# Reading the interface of a minibinder for a Shinella DUF3572 protein

The target is a DUF3572 domain-containing protein from Shinella, and the sequence used may be just one domain of it. Its site is largely helical and mixes nonpolar and charged residues. The binder, 94 residues long, meets it with two helices.

Target sequence: MKRQKETPAREDADATALSILGWLAGEPELLSRFLALTGVAPGEVRNAVNDHGFLAGLVDFLMEHEPTLLAFSAATGIQPEAVVHAHAVLSGPHGGGDF

Starting binder: EEDEDIKQLIIFAEILDALEELIEKLKKIIKAAERKKKEEEEEEEEEEEEEEEEEKKKKKYKKVLPNIERGRRVVREFVDNVLKEIEERKRKKA

Predicted complex (target, then binder):
């Protein structure tokens, strides 16, 4: 039985973060604020698929402002719990195992 | 104030180009997974378990792609509106 790493949780978190990017692209004021706060160059968006730090930053941006998080959830149908879970997976050490 | 509009136009034009490249990368990943699956179904070969990993990747990116494409359309509309405003200001000053 061959098992790769715990990729499903990270893949779900990556997909959630990319969905945030797609929504944020439709919110010019919020997108500008994100770029200003993080210092990310606009062109780095093209590498988002492989830039986990960028993806973590997207999730952090929503987690720090609840009204923005709720607006994202309403617009996309993605539950806030999925964003919270993505934050836990992308932002912190998650070597806590099974608890 | 007009300098600020031009700065925003430049920034969002770069974002539009970057989003288009990101969309193309996602489409290529999805297409590659679909082609590998189709070829392996036609052969009685081993390692069917690795196809399952590619199918999971395909599902993930197929779910995300519509959100990114929607964002691109909004950015395009934003850029078009800014360009329209700039052209109208030029007419007034001519």
């Amino acid at each position: 039985m061959k098992r790769q790493k715990e990729t499903p949780a990270r893949e779900d978190a990556d997909a959630t973060a990319l969905s945030i990017l797609g929504w944020l692209a439709g919110e010019p004021e919020l997108l500008s604020r994100f770029l200003a706060l993080t210092g990310v160059a606009p062109g780095e968006v093209r590498n988002a698929v492989n830039d986990h730090g960028f993806l973590a930053g997207l999730v952090d941006f929503l987690m720090e402002h609840e009204p923005t998080l709720l607006a994202f959830s309403a617009a996309t149908g993605i539950q806030p719990e999925a964003v919270v879970h993505a934050h836990a997976v992308l932002s912190g050490p998650h070597g806590g195992g099974d608890f | 104030e007009e300098d600020e509009d031009i700065k925003q136009l430049i920034i969002f034009a770069e974002i539009l180009d970057a989003l288009e490249e990101l969309i193309e990368k996602l489409k290529k990943i999805i297409k590659a997974a679909e082609r590998k699956k189709k070829e392996e179904e036609e052969e009685e070969e081993e390692e069917e378990e690795e196809e399952e990993e590619e199918e999971k990747k395909k599902k993930k990116y197929k779910k995300v792609l519509p959100n990114i494409e929607r964002g691109r359309r909004v950015v395009r509309e934003f850029v078009d509106n800014v360009l329209k405003e700039i052209e109208e200001r030029k007419r007034k000053k001519a």

Every structure and binding verdict here is computed, not measured. A script chooses the replacements, and each variant is built on and compared with the incumbent, the best design so far. Replacements are always in the binder, and target residues are marked as such.

## Where the two helices meet the target

Variant 1 is L19I + K25R + I29V + G71A: keep, cut or indifferent? L19 rests on target V45, and K25 hydrogen-bonds to target N47 and the R46 backbone. I29 and G71 only graze the target.

Result: Cut; predicted binding worsens. No reliable pose emerges, so the contacts cannot say which of these modest changes matters.

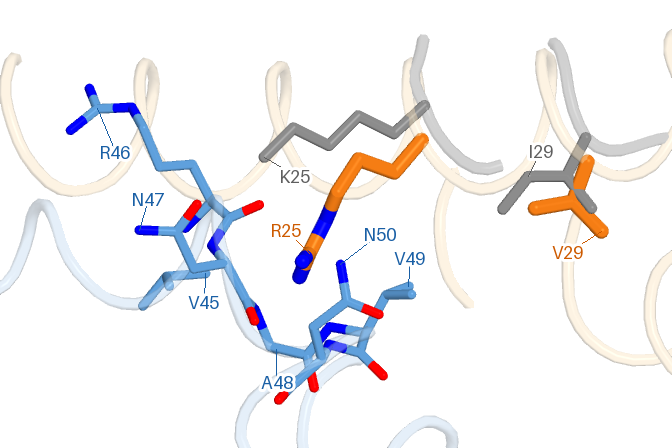
K25R and I29V near target R46, N47 and V49, overlaid on the earlier pose, with old side chains gray, new ones orange and target residues blue. Here and below, any dashes link polar atoms that lie close in one sampled model; a bond that most other predictions lack is treated as absent in the text.

Does E14H + I68V make a better binder? E14 brushes target P42, and I68 sits against target L21.

Result: No, it is predicted to be a worse one, with no settled placement. Losing the acid at 14 may contribute, though I68 also shrinks.

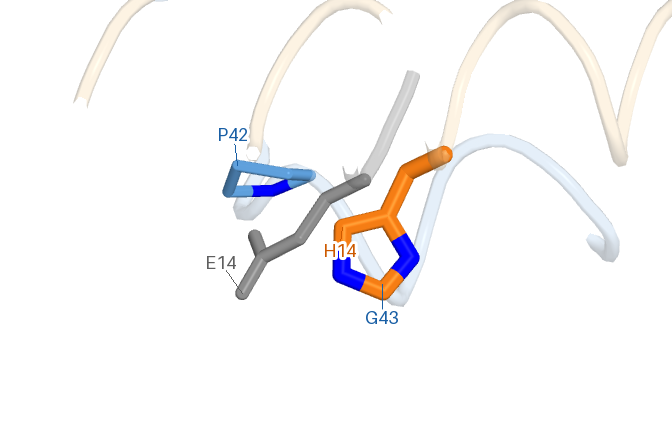
E14H beside target P42 and G43.

Is I15H + E21L predicted to bind more strongly? I15 lies against target L31 and P42, while E21 forms a salt bridge with target R46.

Result: No, it appears to bind more weakly, and its position is uncertain. A polar histidine plausibly suits that greasy patch poorly, but the replacements are not tested separately.

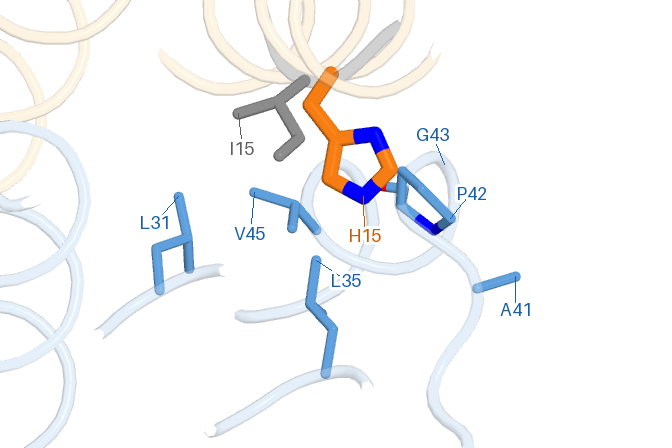
I15H near target L31, P42 and V45, overlaid on the earlier pose.

Could I68H + V75Y boost binding? I68 touches target L21, and V75 touches target A25.

Result: No, binding is predicted to fall, and the model finds no dependable fit. Larger, more polar rings may sit badly where aliphatic side chains lie close to the target.

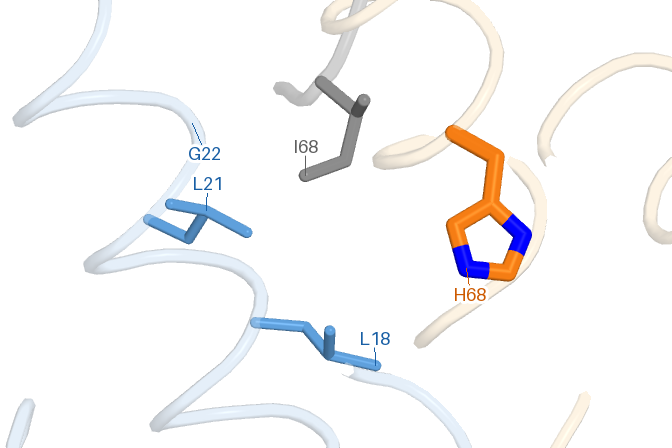
I68H near target L18, L21 and G22, overlaid on the earlier pose.

Would A18T + L19W give a stronger or weaker binder? A18 nestles against target G43, V45 and R46, and L19 also meets target V45.

Result: Weaker, by prediction, with no convincing pose. Both side chains grow, which could push helix 1 off the target.

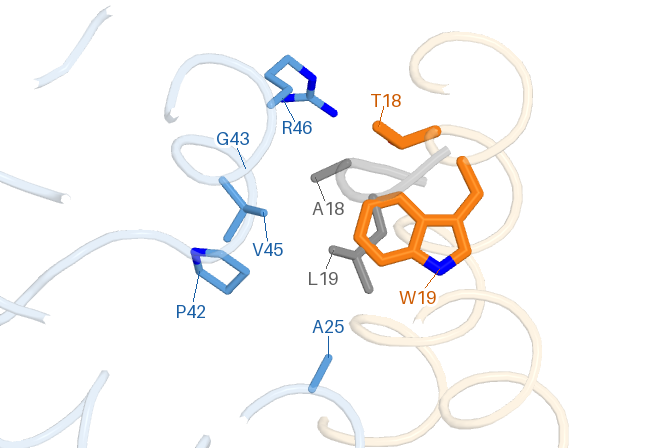
A18T and L19W near target A25, V45 and R46, overlaid on the earlier pose.

## The flanks of the site

Does I11F + Y61W hold the target as well as before? I11 just reaches target L35 and P42, and Y61 skims target L18 and V49.

Result: Yes, and the prediction is even better, so this becomes the incumbent. F11 settles against target S32, L35 and P42, and W61 against target D14, A15 and L18. Binder E14 gains a hydrogen bond to the target G43 backbone, while K25 loses its bond to the target R46 backbone. The larger aromatics probably fill space left open before, though their shares of the gain are unknown.

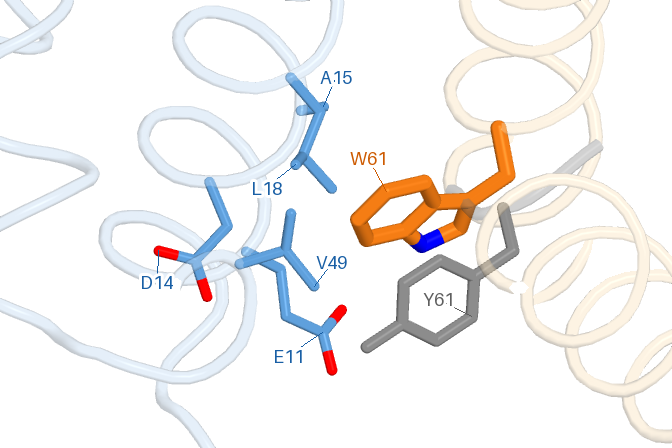
Y61W beside target D14, A15 and L18.

What is the call on E14N + K57R: keep, cut or indifferent? E14 lies on target P42 and G43 and makes that backbone hydrogen bond. K57 is salt-bridged to target E11.

Result: Cut; modelled binding worsens and the pose is unresolved. Arginine preserves the charge at 57, so removing the acid at 14 is the likelier cause.

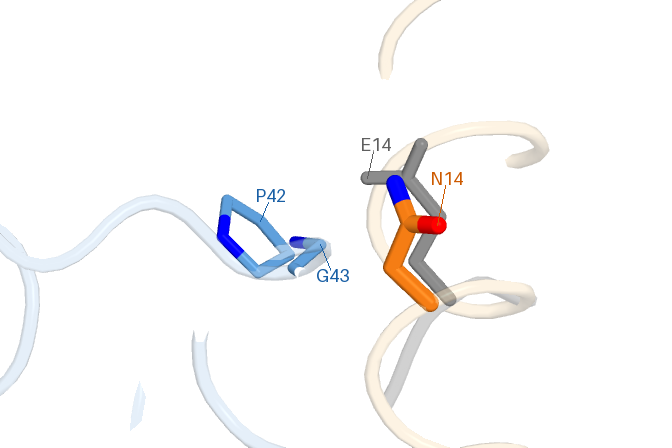
E14N near target P42 and G43, overlaid on the earlier pose.

Does F12L + V74N improve the binder? F12 covers target P28, and V74 covers target G26.

Result: No, it is predicted to be worse, without a trustworthy placement. Asparagine may be too polar for the close contact at 74, although F12L cannot be excluded.

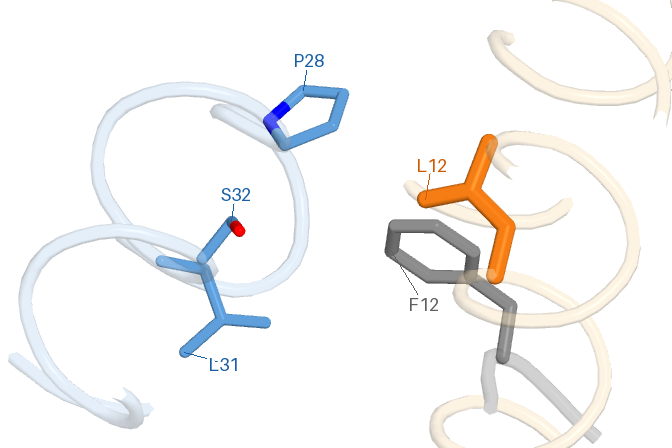
F12L near target P28, L31 and S32.

Is A18V + L26F + K60Q + R70A expected to bind more strongly? A18 touches target V45 and R46, and K60 touches target A15 and pairs with target D12. L26 and R70 make no lasting contact.

Result: No, it is expected to bind more weakly, and no firm pose forms. Crowding at 18 is one candidate among these changes.

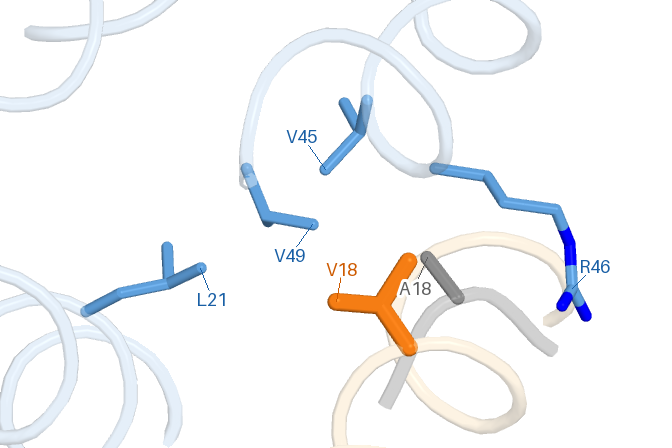
A18V near target V45, R46 and V49.

Could A18F + G71H boost binding? A18 sits on target V45 and R46, while G71 lightly meets target G22, A25 and G26.

Result: No, predicted binding drops sharply, with no credible fit. Rings replace the smallest side chains on both helices and probably keep the backbones from approaching the target.

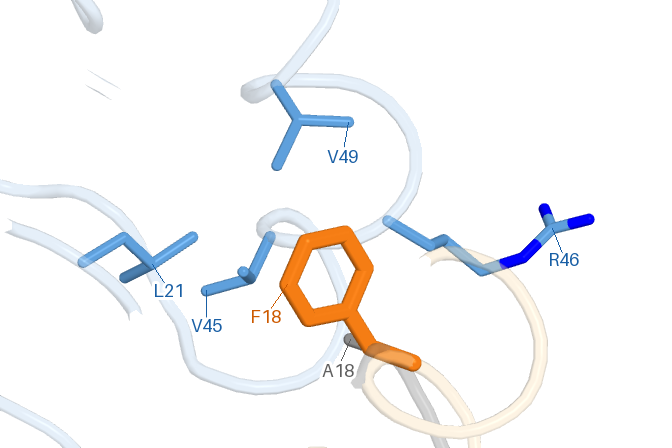
A18F near target V45, R46 and V49, overlaid on the earlier pose.

## Along helix 2 to the target's acidic patch

Would E21G + N67I be stronger or weaker? E21 leans on target R46, and N67 hydrogen-bonds to target S19.

Result: Stronger in the prediction, and it takes over as incumbent. I67 spreads across target S19, G22, W23 and T76. G21 hardly reaches target R46, which now hydrogen-bonds to the backbone of binder D17. Broad nonpolar contact at 67 may be worth more than the old hydrogen bond, but the glycine could also help.

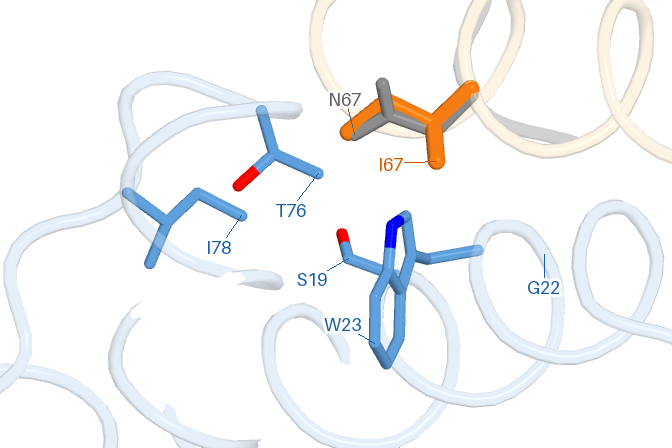
N67I beside target S19, G22, W23 and T76.

Does K60M + V74L hold on as well as before? K60 lies along target E11, D12 and A15, with salt bridges to the acids. V74 rests on target G26.

Result: Yes, and better still by prediction; both replacements carry forward. M60 keeps the same neighbors without the salt bridges, L74 stays on target G26, and W61 gains a hydrogen bond to target E11. Position 60 apparently needs no positive charge, and leucine may cover the glycine more fully.

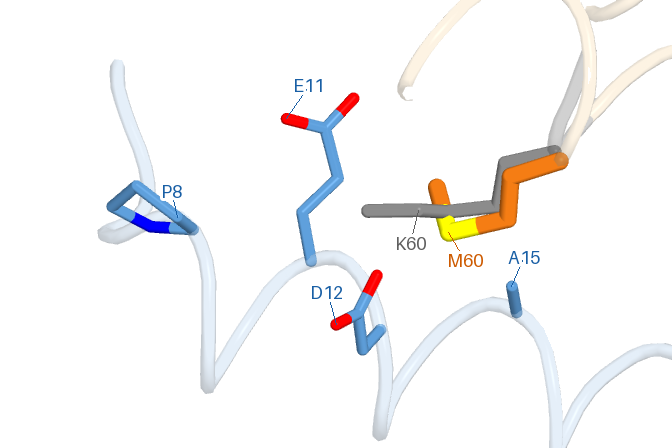
K60M beside target E11, D12 and A15.

Keep, cut or indifferent for D5L + K25Q + K56R + K57R? D5 and K56 have no stable contacts. K25 now hydrogen-bonds to target N50, and K57 pairs with target E11.

Result: Keep; predicted binding improves, making this the incumbent. R56 forms a salt bridge with target D12, and R57 maintains the one with target E11. L5 stays clear of the target, Q25 only brushes target N50, and W61 loses its hydrogen bond. The new charge pair is a plausible source of the gain. K57R is tolerated here, which adds to the suspicion on E14N earlier.

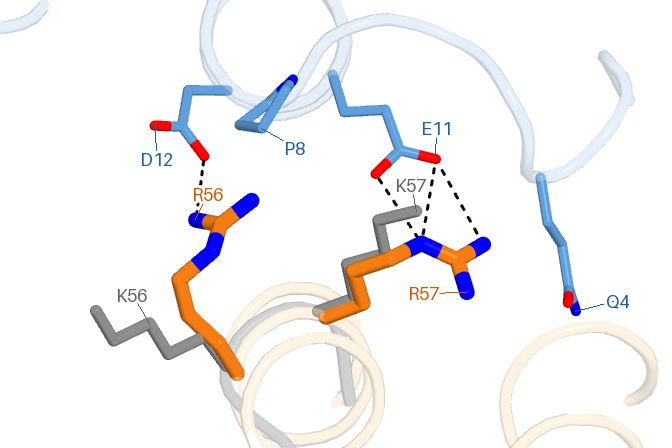
K56R and K57R near target E11 and D12.

## The rim and the center of the interface

Does E14D + Q25Y make a better binder? E14 touches target P42 and hydrogen-bonds to the target G43 backbone, while Q25 grazes target N50.

Result: No, it is predicted to be about the same, and the incumbent stays. Binder D14 still meets target P42 and G43 but loses the hydrogen bond, and Y25 skims target R3. The acid may matter more than that particular bond.

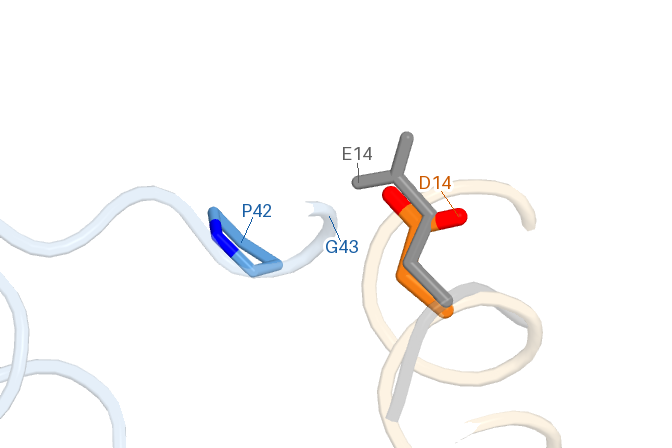
E14D beside target P42 and G43.

Is L22F + R57N + G71A + L74F predicted to bind more strongly? L22 contacts target L18 and V49, and R57 pairs with target E11. G71 lies just off target G22 and A25, and L74 covers target G26.

Result: No, it appears to bind far more weakly and cannot be placed reliably. Added bulk at close contacts and a lost positive charge could each contribute.

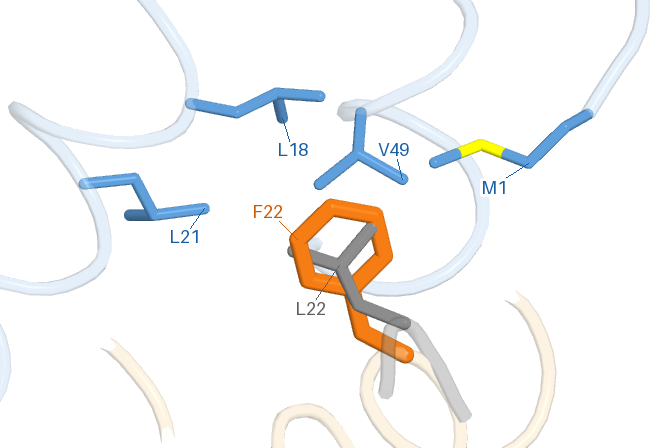
L22F near target L18, L21 and V49.

Could F12E + Q25N boost binding? F12 rests on target P28, and Q25 just reaches target N50.

Result: No, predicted binding stays level, so neither replacement is adopted. E12 makes only glancing contact with target P28, and N25 makes no steady contact. Both positions look peripheral, which points to V74N in the earlier F12L variant.

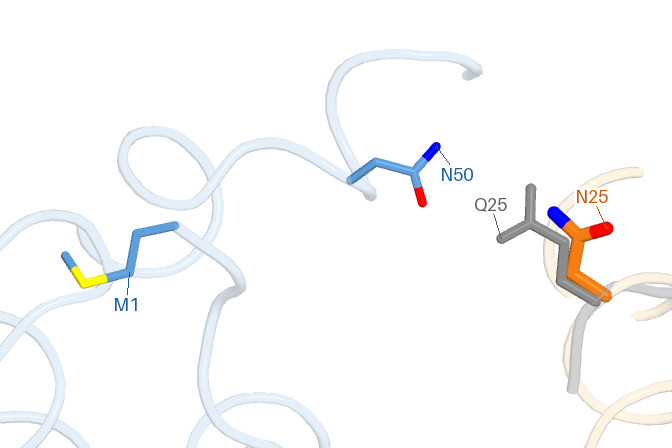
Q25N near target M1 and N50.

Would E14R + A18K be stronger or weaker? E14 lies on target P42 and G43, and A18 on target V45 and R46.

Result: Much weaker by prediction, with no clear pose. Long, positive side chains near target R46 plausibly bring both repulsion and crowding.

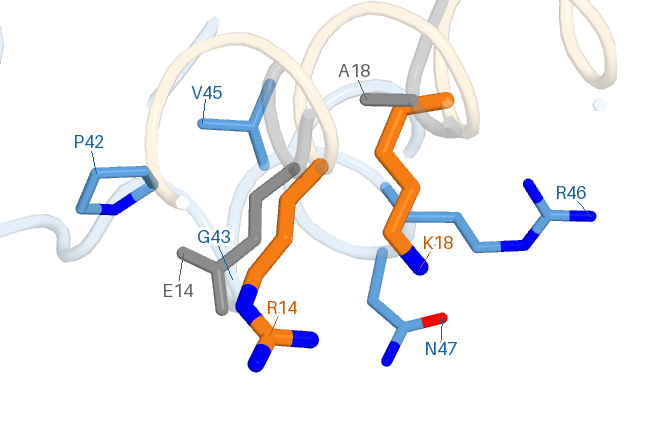
E14R and A18K near target P42, G43, V45 and R46, overlaid on the earlier pose.

Does M60E + I68V hold on as well as before? M60 lies along target E11, D12 and A15, while I68 now only grazes target L18, S19 and G22.

Result: Yes, about as well in the model, and the incumbent remains. E60 puts a like charge near target D12, while V68 settles on target G22 and binder I67 regains contact with target W23. Better packing may offset repulsion, or both effects may be small. The tolerance of I68V makes E14H the likelier problem in their earlier pairing.

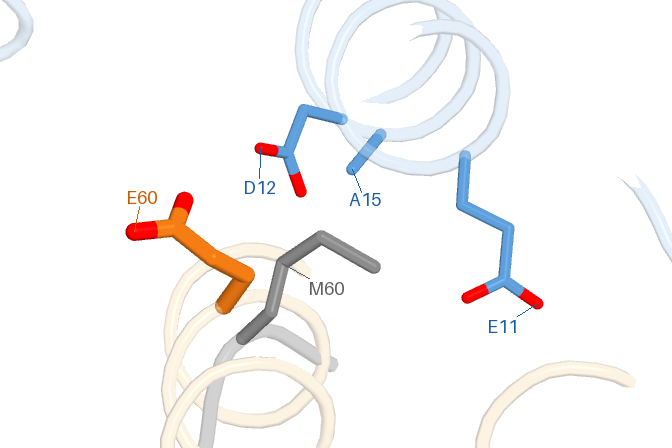
M60E near target E11, D12 and A15.

## What this target wants

The best design is variant 13, which carries D5L + I11F + E21G + K25Q + K56R + K57R + K60M + Y61W + N67I + V74L. It is predicted to bind far better than the start, with a confidently modelled interface.

Final binder: EEDELIKQLIFFAEILDALEGLIEQLKKIIKAAERKKKEEEEEEEEEEEEEEEEERRKKMWKKVLPIIERGRRLVREFVDNVLKEIEERKRKKA

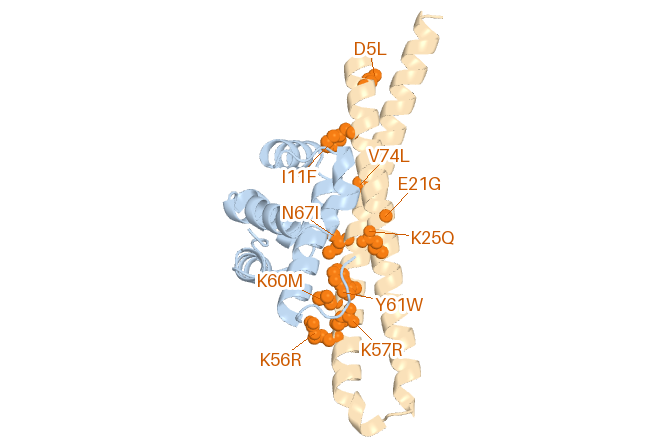
The whole final complex, with the target pale blue, the binder pale orange and side chains that differ from the start as orange spheres.

The predictions favor nonpolar coverage from both helices, though no replacement is tested alone. On helix 1, that means aromatic F11 and aliphatic I15 over the patch around target L31 and P42, with L22 on target L18 and V49. On helix 2, it means W61 on target A15 and L18, I67 on target S19, G22 and T76, and L74, V75 and F78 along target A25, G26 and P28.

They favor charge in specific places: arginines at binder 56 and 57 facing target D12 and E11, and acids at binder 14 and 17, by target G43 and R46 respectively. Binder positions 12, 25 and 60 appear more forgiving.

They also favor keeping binder A18 and G71 small, since every variant that enlarges either fares worse. The other changes to avoid, on the same predicted evidence, are loss of the acid at 14, polar rings at 15, 68 or 75, asparagine at 74, and above all a positive pair at 14 and 18, close to target R46.